Client: The target is a bacterial nicotinamide-nucleotide amidase: MTSLENQLAKLLQDHGLIIGTVESATGGMIAERLTSVSGASKYFKGGLVTYHNELKIRLCGVRYETLLAYGAVSPQVAEEMAAGGRKALGVDICLSDSGIAGPGGESAGKPVGLFYIGLATPEGVWSRKFIFKGNRGENRGQAVAAALKWAVEHLANG

The starting binder is a nanobody: QVQLVESGGGLVQAGGSLRLSCAASGRTFSLSLMGWFRQAPGKEREFVAAIMLLVGSTYYADSVKGRFTISRDNAKNTVYLQMNSLKPEDTAVYYCAAADDFDDISVEEEYDYWGQGTQVTVSS

This is the structural model for those sequences.
């Protein structure tokens, strides 16, 4: 089977679309996968790693009120990161992540392995929730795969 | 690695004004947030005001809104608290505080660095 990054690269080029990323818990690993395909500059413009909340606000325009109300690991912040990143990077599509890779970092109602992936396109902004069951590295890798898979699904369906 | 030094405290009559200063030194490039807390005798330390250093947004406790203004001098790593229409209940030790990152700017546990405090006394 063709890798997710190769499938996404083909779909982006076939549609003439440019993608960017705003990553937190994945630490740049989504961008790494996107750039692992030769010729990536044709469809990937760049990414931000907004590890501290202040950078989510400053670079992506995430609202402090959203962070206060829902926390950084939330559908609302993941959506604002994706939408803000799309605008800040000047791209057609933006993927974002916010999550708790572990081994610690859980809070009430937010277990280790909880991730929200954001997707922003000209049609709208959405998020998806995942709870992964691995160690830190596995959770981060699964979040990357989930993000790439969602972008492939979105573009393949239309 | 960050030192905070407050100045500008003193005695002032009710209705008067006072301006506090907080000078930050050391590894200030990492700071995202600076603010003021105060502690009256026999009371817990409470949030007064904060400024997000890179975006410039300001936030205030309800008890000081409209009377106090937090501001910064970009060139000097200094934050100010302009206190107008002072009341006896504003009497407290005022502490400057700073943080590298934050979730809730009103929670003192979020702040990594603290000054020694400066006394403000408002007489009737």
């Amino acid at each position: 089977m063709t890798s997710l990054e190769n499938q996404l690269a083909k779909l982006l080029q076939d549609h003439g679309l440019i993608i960017g990323t705003v990553e937190s818990a994945t630490g740049g690993m989504i961008a790494e996968r996107l750039t692992s395909v030769s010729g990536a500059s044709k469809y990937f413009k760049g990414g931000l790693v907004t590890y501290h909340n202040e950078l989510k606000i400053r670079l992506c325009g995430v609202r402090y009120e959203t962070l206060l109300a829902y926390g950084a690991v939330s559908p609302q912040v993941a959506e604002e990161m994706a939408a803000g990143g799309r605008k800040a990077l000047g791209v057609d599509i933006c993927l974002s992540d916010s999550g708790i890779a572990g081994p610690g970092g859980e809070s009430a109602g937010k277990p280790v392995g909880l991730f929200y992936i954001g997707l922003a396109t000209p049609e709208g902004v959405w998020s998806r929730k995942f709870i992964f069951k691995g160690n830190r590295g596995e959770n981060r890798g699964q979040a990357v795969a989930a993000a790439l898979k969602w972008a492939v699904e979105h573009l393949a369906n239309g | 690695q960050v030192q905070l030094v407050e100045s500008g405290g003193g005695l002032v009559q009710a209705g008067g004004s006072l301006r506090l200063s907080c000078a930050a030194s050391g590894r200030t490039f990492s700071l995202s947030l600076m603010g003021w807390f105060r502690q009256a005798p026999g009371k817990e330390r409470e949030f007064v005001a904060a400024i997000m250093l890179l975006v410039g947004s300001t936030y205030y406790a309800d008890s000081v809104k409209g009377r106090f203004t937090i501001s910064r001098d970009n060139a000097k790593n200094t934050v100010y608290l302009q206190m107008n229409s002072l009341k006896p209940e504003d009497t407290a030790v005022y502490y400057c505080a700073a943080a590298d990152d934050f979730d809730d700017i009103s929670v003192e546990e979020e702040y990594d660095y603290w000054g020694q405090g400066t006394q403000v006394t408002v007489s009737s």

Where do they meet?

Consultant: On helical target residues Asn53, Glu54, Ile57, Arg58, Tyr64, Leu67 and Leu68, with neighbouring loops including His52, Gly71 and Ala72. Numbering is sequential along each chain, without an antibody scheme. All structures and outcomes here are computed, not measured.

Client: The first trial puts isoleucine in place of binder Ser32, which rests against target Glu54 from CDR1. True or false: it binds less tightly than the incumbent, our best design so far.

Consultant: True, in the prediction. No reliable pose emerges; a branched hydrocarbon may crowd the charged glutamate.

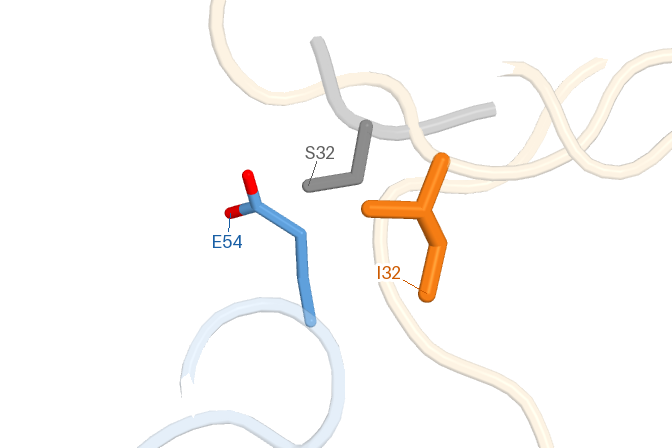
Isoleucine in place of binder Ser32 near target Glu54, with the old side chain gray, the new one orange and target residues blue. Dashes in these pictures mark polar contacts in a single prediction; a bond that most other predictions lack is treated as absent in the text.

Client: Take leucine in place of both Met52 in CDR2 and Ile105 in CDR3. Met52 touches target Ile57 and Tyr64; Ile105 lies against that tyrosine and hydrogen-bonds to it through its backbone. Is affinity intact?

Consultant: Yes, predicted affinity is about the same, and the incumbent stays. Leu105 keeps both interactions. Leu52 only grazes target Ile57, which binder Val55 stops touching, apparently at little net cost.

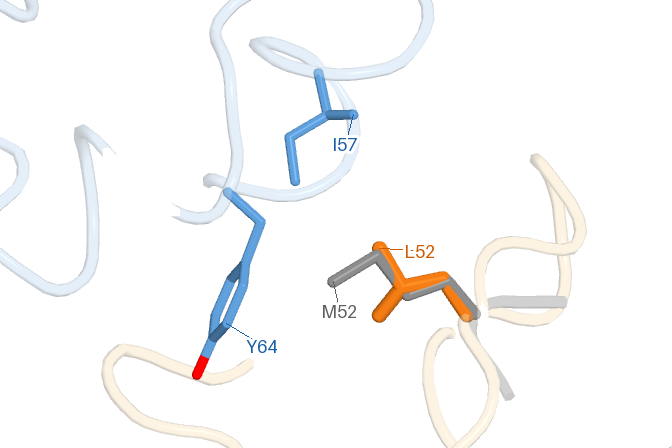
Leucine in place of binder Met52, with target Ile57 and Tyr64.

Client: Now histidine in place of Tyr59 in CDR2 and glutamate in place of Asp101 in CDR3. Tyr59 meets target Tyr64; Asp101 touches target His52 and hydrogen-bonds to the target's Asn53 backbone. Which way does affinity move?

Consultant: Downward, as modelled, with the placement uncertain. Glutamate may overshoot the backbone, but neither mutation is isolated.

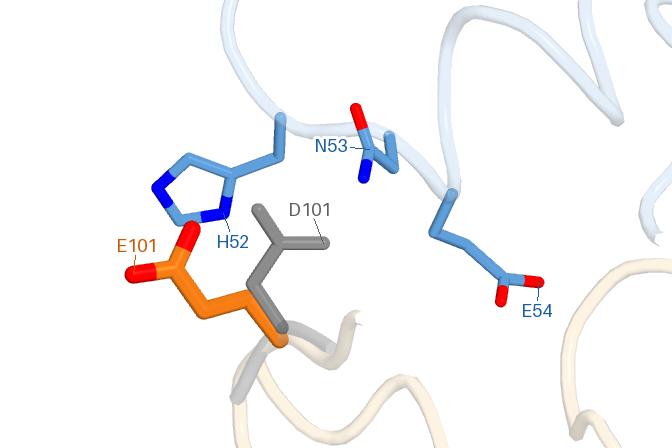
Glutamate in place of binder Asp101, with target His52, Asn53 and Glu54.

Client: Is leucine in place of that same Asp101, alone, predicted to bind more strongly?

Consultant: No, more weakly, with no dependable pose. Leucine's side chain cannot hydrogen-bond. Together with the glutamate result, that suggests a need for something short and polar.

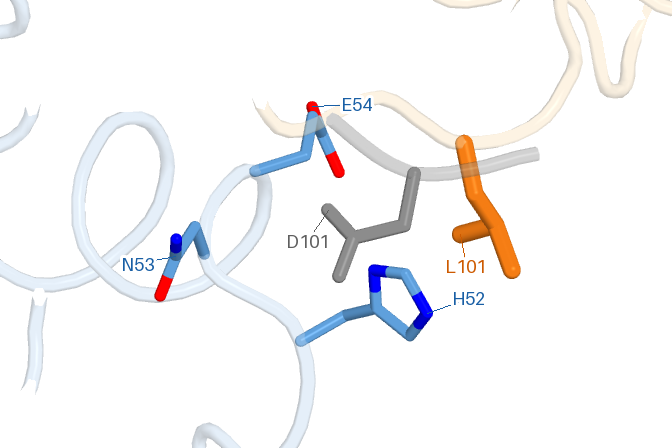
Leucine in place of binder Asp101, with target His52, Asn53 and Glu54.

Client: Does leucine in place of Ser32, beside target Glu54, outperform the incumbent?

Consultant: No, it is predicted to underperform, and its position is uncertain. Moving the branch farther out than isoleucine's seems no remedy.

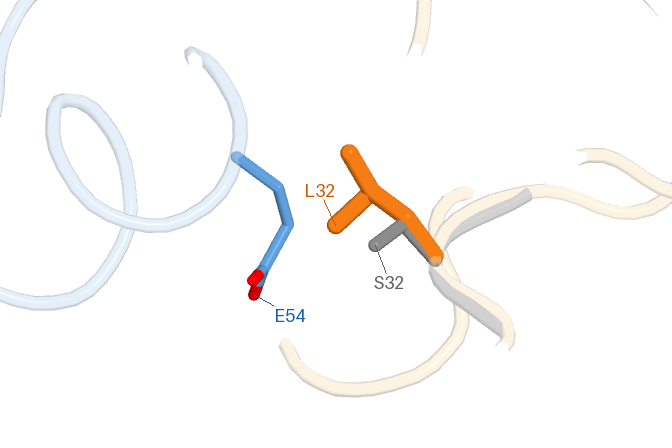
Leucine in place of binder Ser32, laid onto the earlier design's pose beside target Glu54.

Client: Say whether asparagine in place of Ser32 hurts or helps at that spot.

Consultant: It hurts predicted binding, again without a trustworthy pose. Asparagine is polar, so size is the likelier problem shared by these replacements.

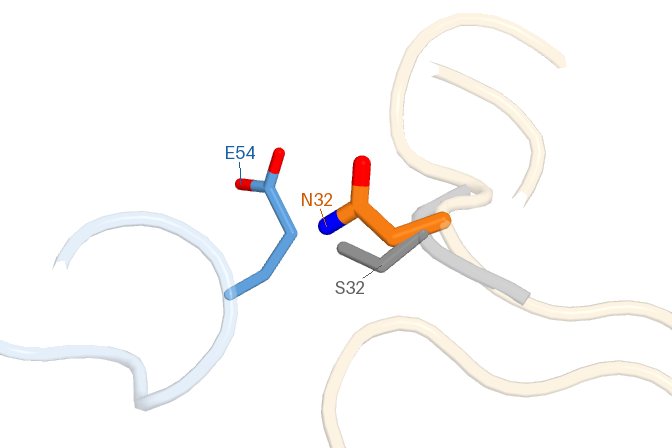
Asparagine in place of binder Ser32, with target Glu54.

Client: Consider methionine in place of Asp104, which touches target Leu68, and phenylalanine in place of Ile105, against target Tyr64. True or false: binding is less tight.

Consultant: True, as computed, and the docking is unresolved. Added bulk may crowd CDR3 against the helix, though either mutation could be responsible.

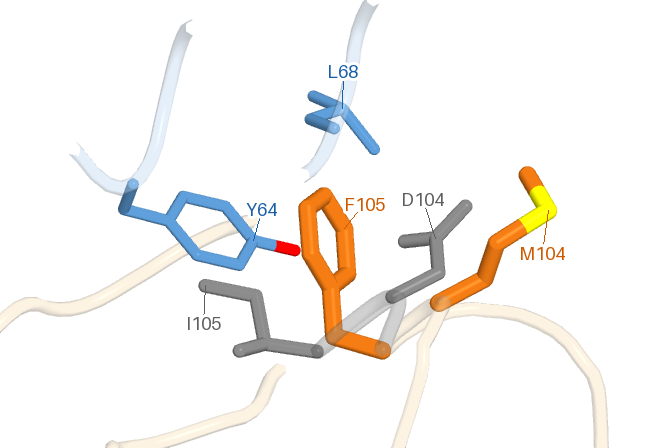
Methionine in place of binder Asp104 and phenylalanine in place of Ile105, with target Tyr64 and Leu68.

Client: Do histidine in place of Tyr59 and valine in place of Ile105, both at target Tyr64, leave affinity intact?

Consultant: Predicted affinity actually increases, making this the incumbent. Both retain their contacts, and binder Leu54 gains a backbone hydrogen bond to target Arg58. Smaller side chains may seat the loops better, but the credit cannot be divided.

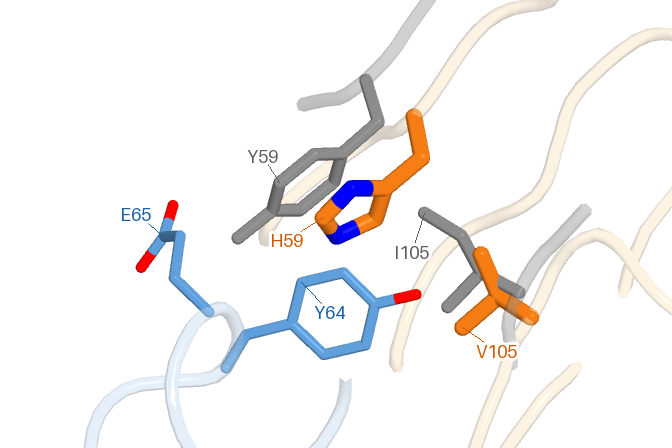
Histidine in place of binder Tyr59 and valine in place of Ile105, with target Tyr64 and Glu65.

Client: Next, methionine in place of Ser57, a CDR2 residue without steady target contact, and glutamate in place of Asp103, which hydrogen-bonds to target Asn53. Where does affinity go?

Consultant: Upward in the prediction, and both carry forward. Met57 brushes target Tyr64, while Glu103 reaches target Leu67 and Gly71 and hydrogen-bonds to the Ala72 backbone. Binder Asp101 gains a bond to the target's Glu54 backbone, though binder Leu53 and Leu54 lose backbone bonds. Glutamate's extra reach plausibly helps, but it is not tested alone.

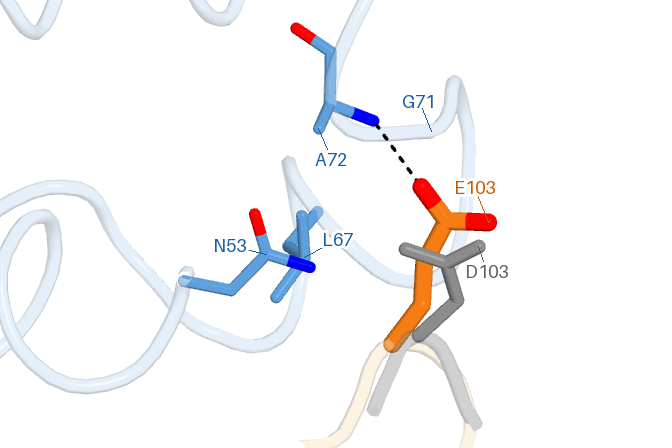
Glutamate in place of binder Asp103, with target Asn53, Leu67, Gly71 and Ala72.

Client: Take isoleucine in place of binder Leu54, against target Glu54 and Arg58, with arginine in place of Asp104, against target Leu68. Is stronger binding predicted?

Consultant: No, it appears far weaker, with no credible pose. Branching near the backbone could distort CDR2, or the larger, oppositely charged arginine could unsettle CDR3.

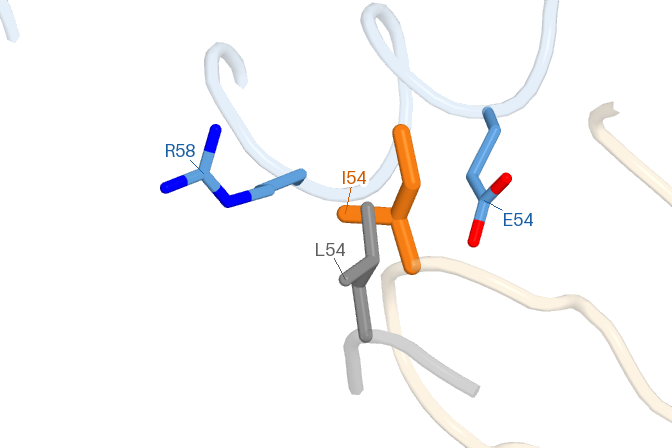
Isoleucine in place of binder Leu54, with target Glu54 and Arg58.

Client: Does tyrosine in place of His59, restoring the original neighbour of target Tyr64, outperform the incumbent?

Consultant: Yes, it is predicted to, and it takes over. The Tyr64 contact persists, binder Ser32 hydrogen-bonds to target His52, and binder Leu53 and Leu54 regain backbone bonds to target Glu54, while Asp101 loses its bond there. The larger ring may position CDR2 better. This also hints that Val105 drove the earlier paired gain.

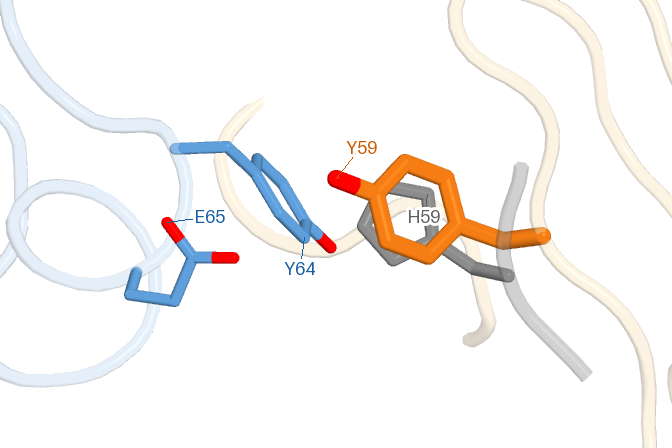
Tyrosine in place of binder His59, with target Tyr64 and Glu65.

Client: Binder Phe102 contacts target Glu54, Ile57, Tyr64 and Leu67, and its backbone hydrogen-bonds to Asn53. Does leucine in place of Phe102 hurt or help?

Consultant: It hurts modelled binding. Only the Asn53 bond and Tyr64 contact survive, and the hydrogen-bond changes that came with Tyr59 reverse. Leucine probably underfills the space the ring spans.

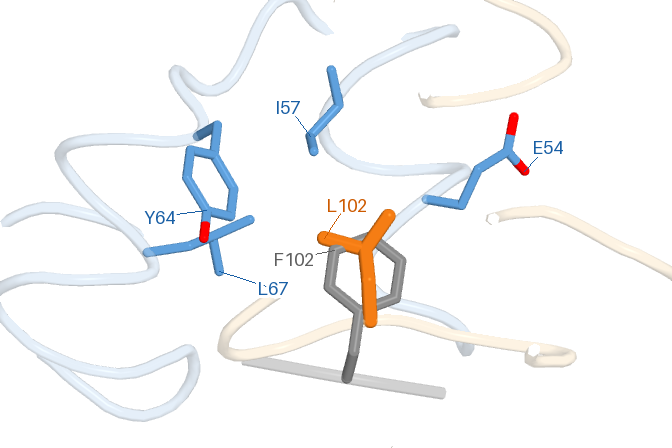
Leucine in place of binder Phe102, with target Glu54, Ile57, Tyr64 and Leu67.

Client: Phe29 in CDR1 has no lasting target contact. True or false: serine in place of Phe29 weakens binding.

Consultant: False; predicted binding tightens, and this becomes the incumbent. Serine makes no steady contact either, so the contacts do not explain the gain.

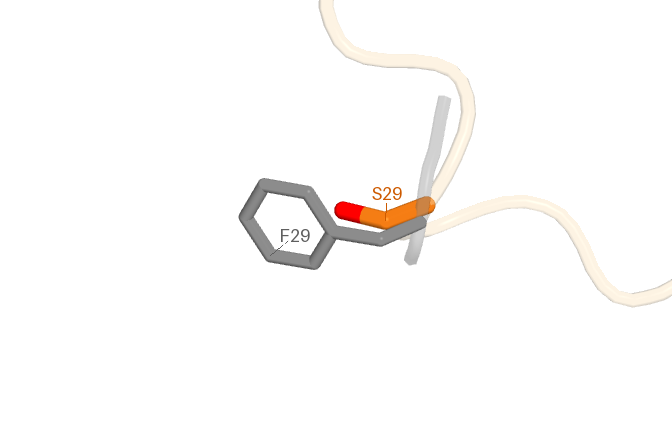
Serine in place of binder Phe29, with no target residue close enough to draw.

Client: Now leucine in place of Met52, against target Ile57 and Tyr64, plus glycine in place of Glu103, which touches target Gly71 and bonds to the Ala72 backbone. Is affinity preserved?

Consultant: No, computed affinity drops sharply. Leu52 merely skims target Glu54 and Ile57, and Gly103 skims target Asn53 and Tyr64. Binder Phe102 gains contact with Asn53, but that seems poor compensation for loosening two loops.

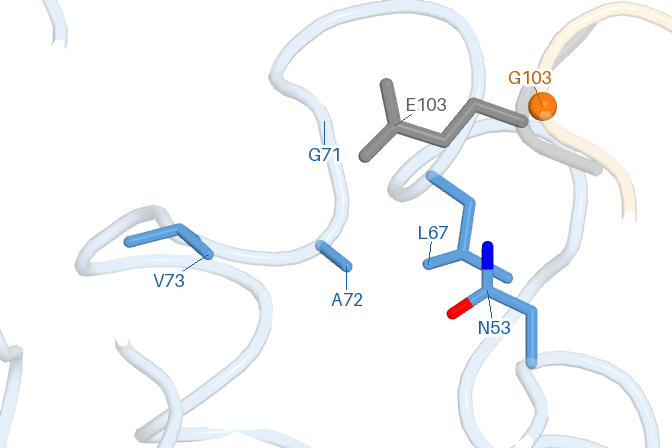
Glycine in place of binder Glu103, with target Asn53, Leu67, Gly71, Ala72 and Val73.

Client: Which way does affinity move with only glycine in place of Glu103, the link to that target loop?

Consultant: Downward in the prediction, though less steeply. Glycine again just grazes target Asn53 and Tyr64, and binder Asp101 no longer nestles against Asn53. Losing the Ala72 bond probably matters, and the comparison suggests Leu52 adds a penalty in this setting.

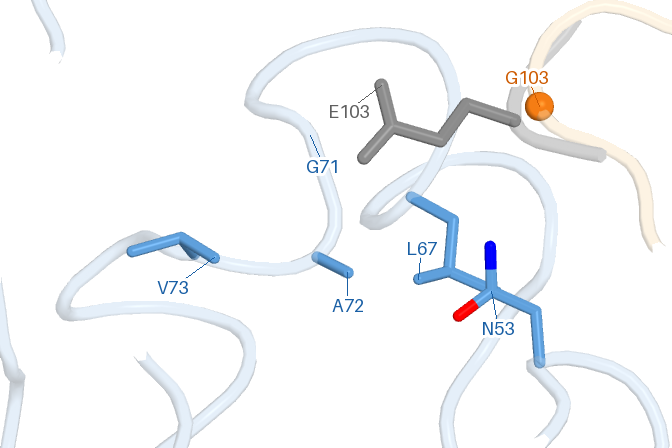
Glycine in place of binder Glu103, with target Asn53, Leu67, Gly71, Ala72 and Val73.

Client: Is leucine in place of Tyr59, against target Tyr64, predicted to bind more strongly?

Consultant: No, it appears comparable, so the incumbent stands. Leucine keeps the contact and binder Met57 joins in, suggesting that hydrophobic coverage can substitute for a ring.

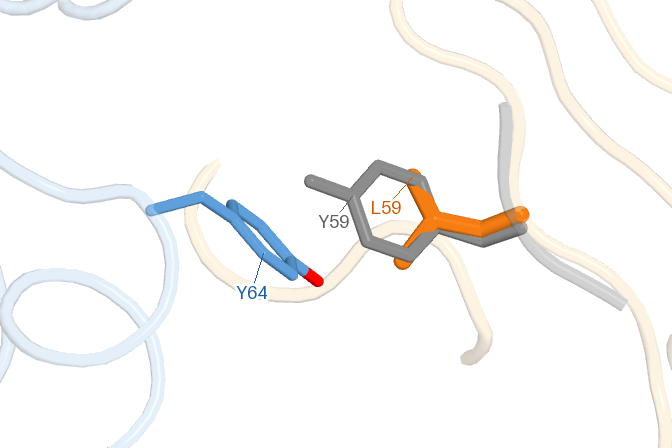
Leucine in place of binder Tyr59, with target Tyr64.

Client: Which design is best overall?

Consultant: The one carrying Ser29, Met57, Glu103 and Val105, with Tyr59 restored. It is predicted to bind far better than the start, with a confidently modelled interface: QVQLVESGGGLVQAGGSLRLSCAASGRTSSLSLMGWFRQAPGKEREFVAAIMLLVGMTYYADSVKGRFTISRDNAKNTVYLQMNSLKPEDTAVYYCAAADDFEDVSVEEEYDYWGQGTQVTVSS

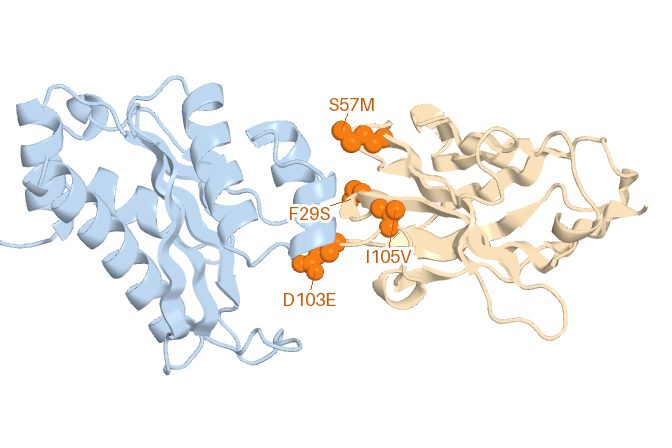
The final complex, with the target pale blue, the binder pale orange and side chains differing from the start as orange spheres.

Client: What does this target want from a binder?

Consultant: The predictions favor hydrophobic coverage of target Ile57 and Tyr64, using the binder's aromatic Phe102, flexible Met52, compact Val105 and tyrosine or leucine at 59. Around that, they favor polar anchors: small Ser32 by target His52 and Glu54, short Asp101 at the Asn53 backbone, and longer Glu103 reaching Ala72. The binder's CDR2 backbone also bonds to target Glu54. Ser29 is favored for reasons that remain unclear.

They argue against enlarging binder position 32, putting leucine at 101, or shrinking 102 or 103. Isoleucine at 54, glutamate at 101, phenylalanine at 105 and methionine or arginine at 104 also warrant caution, although each appears only in a paired mutation.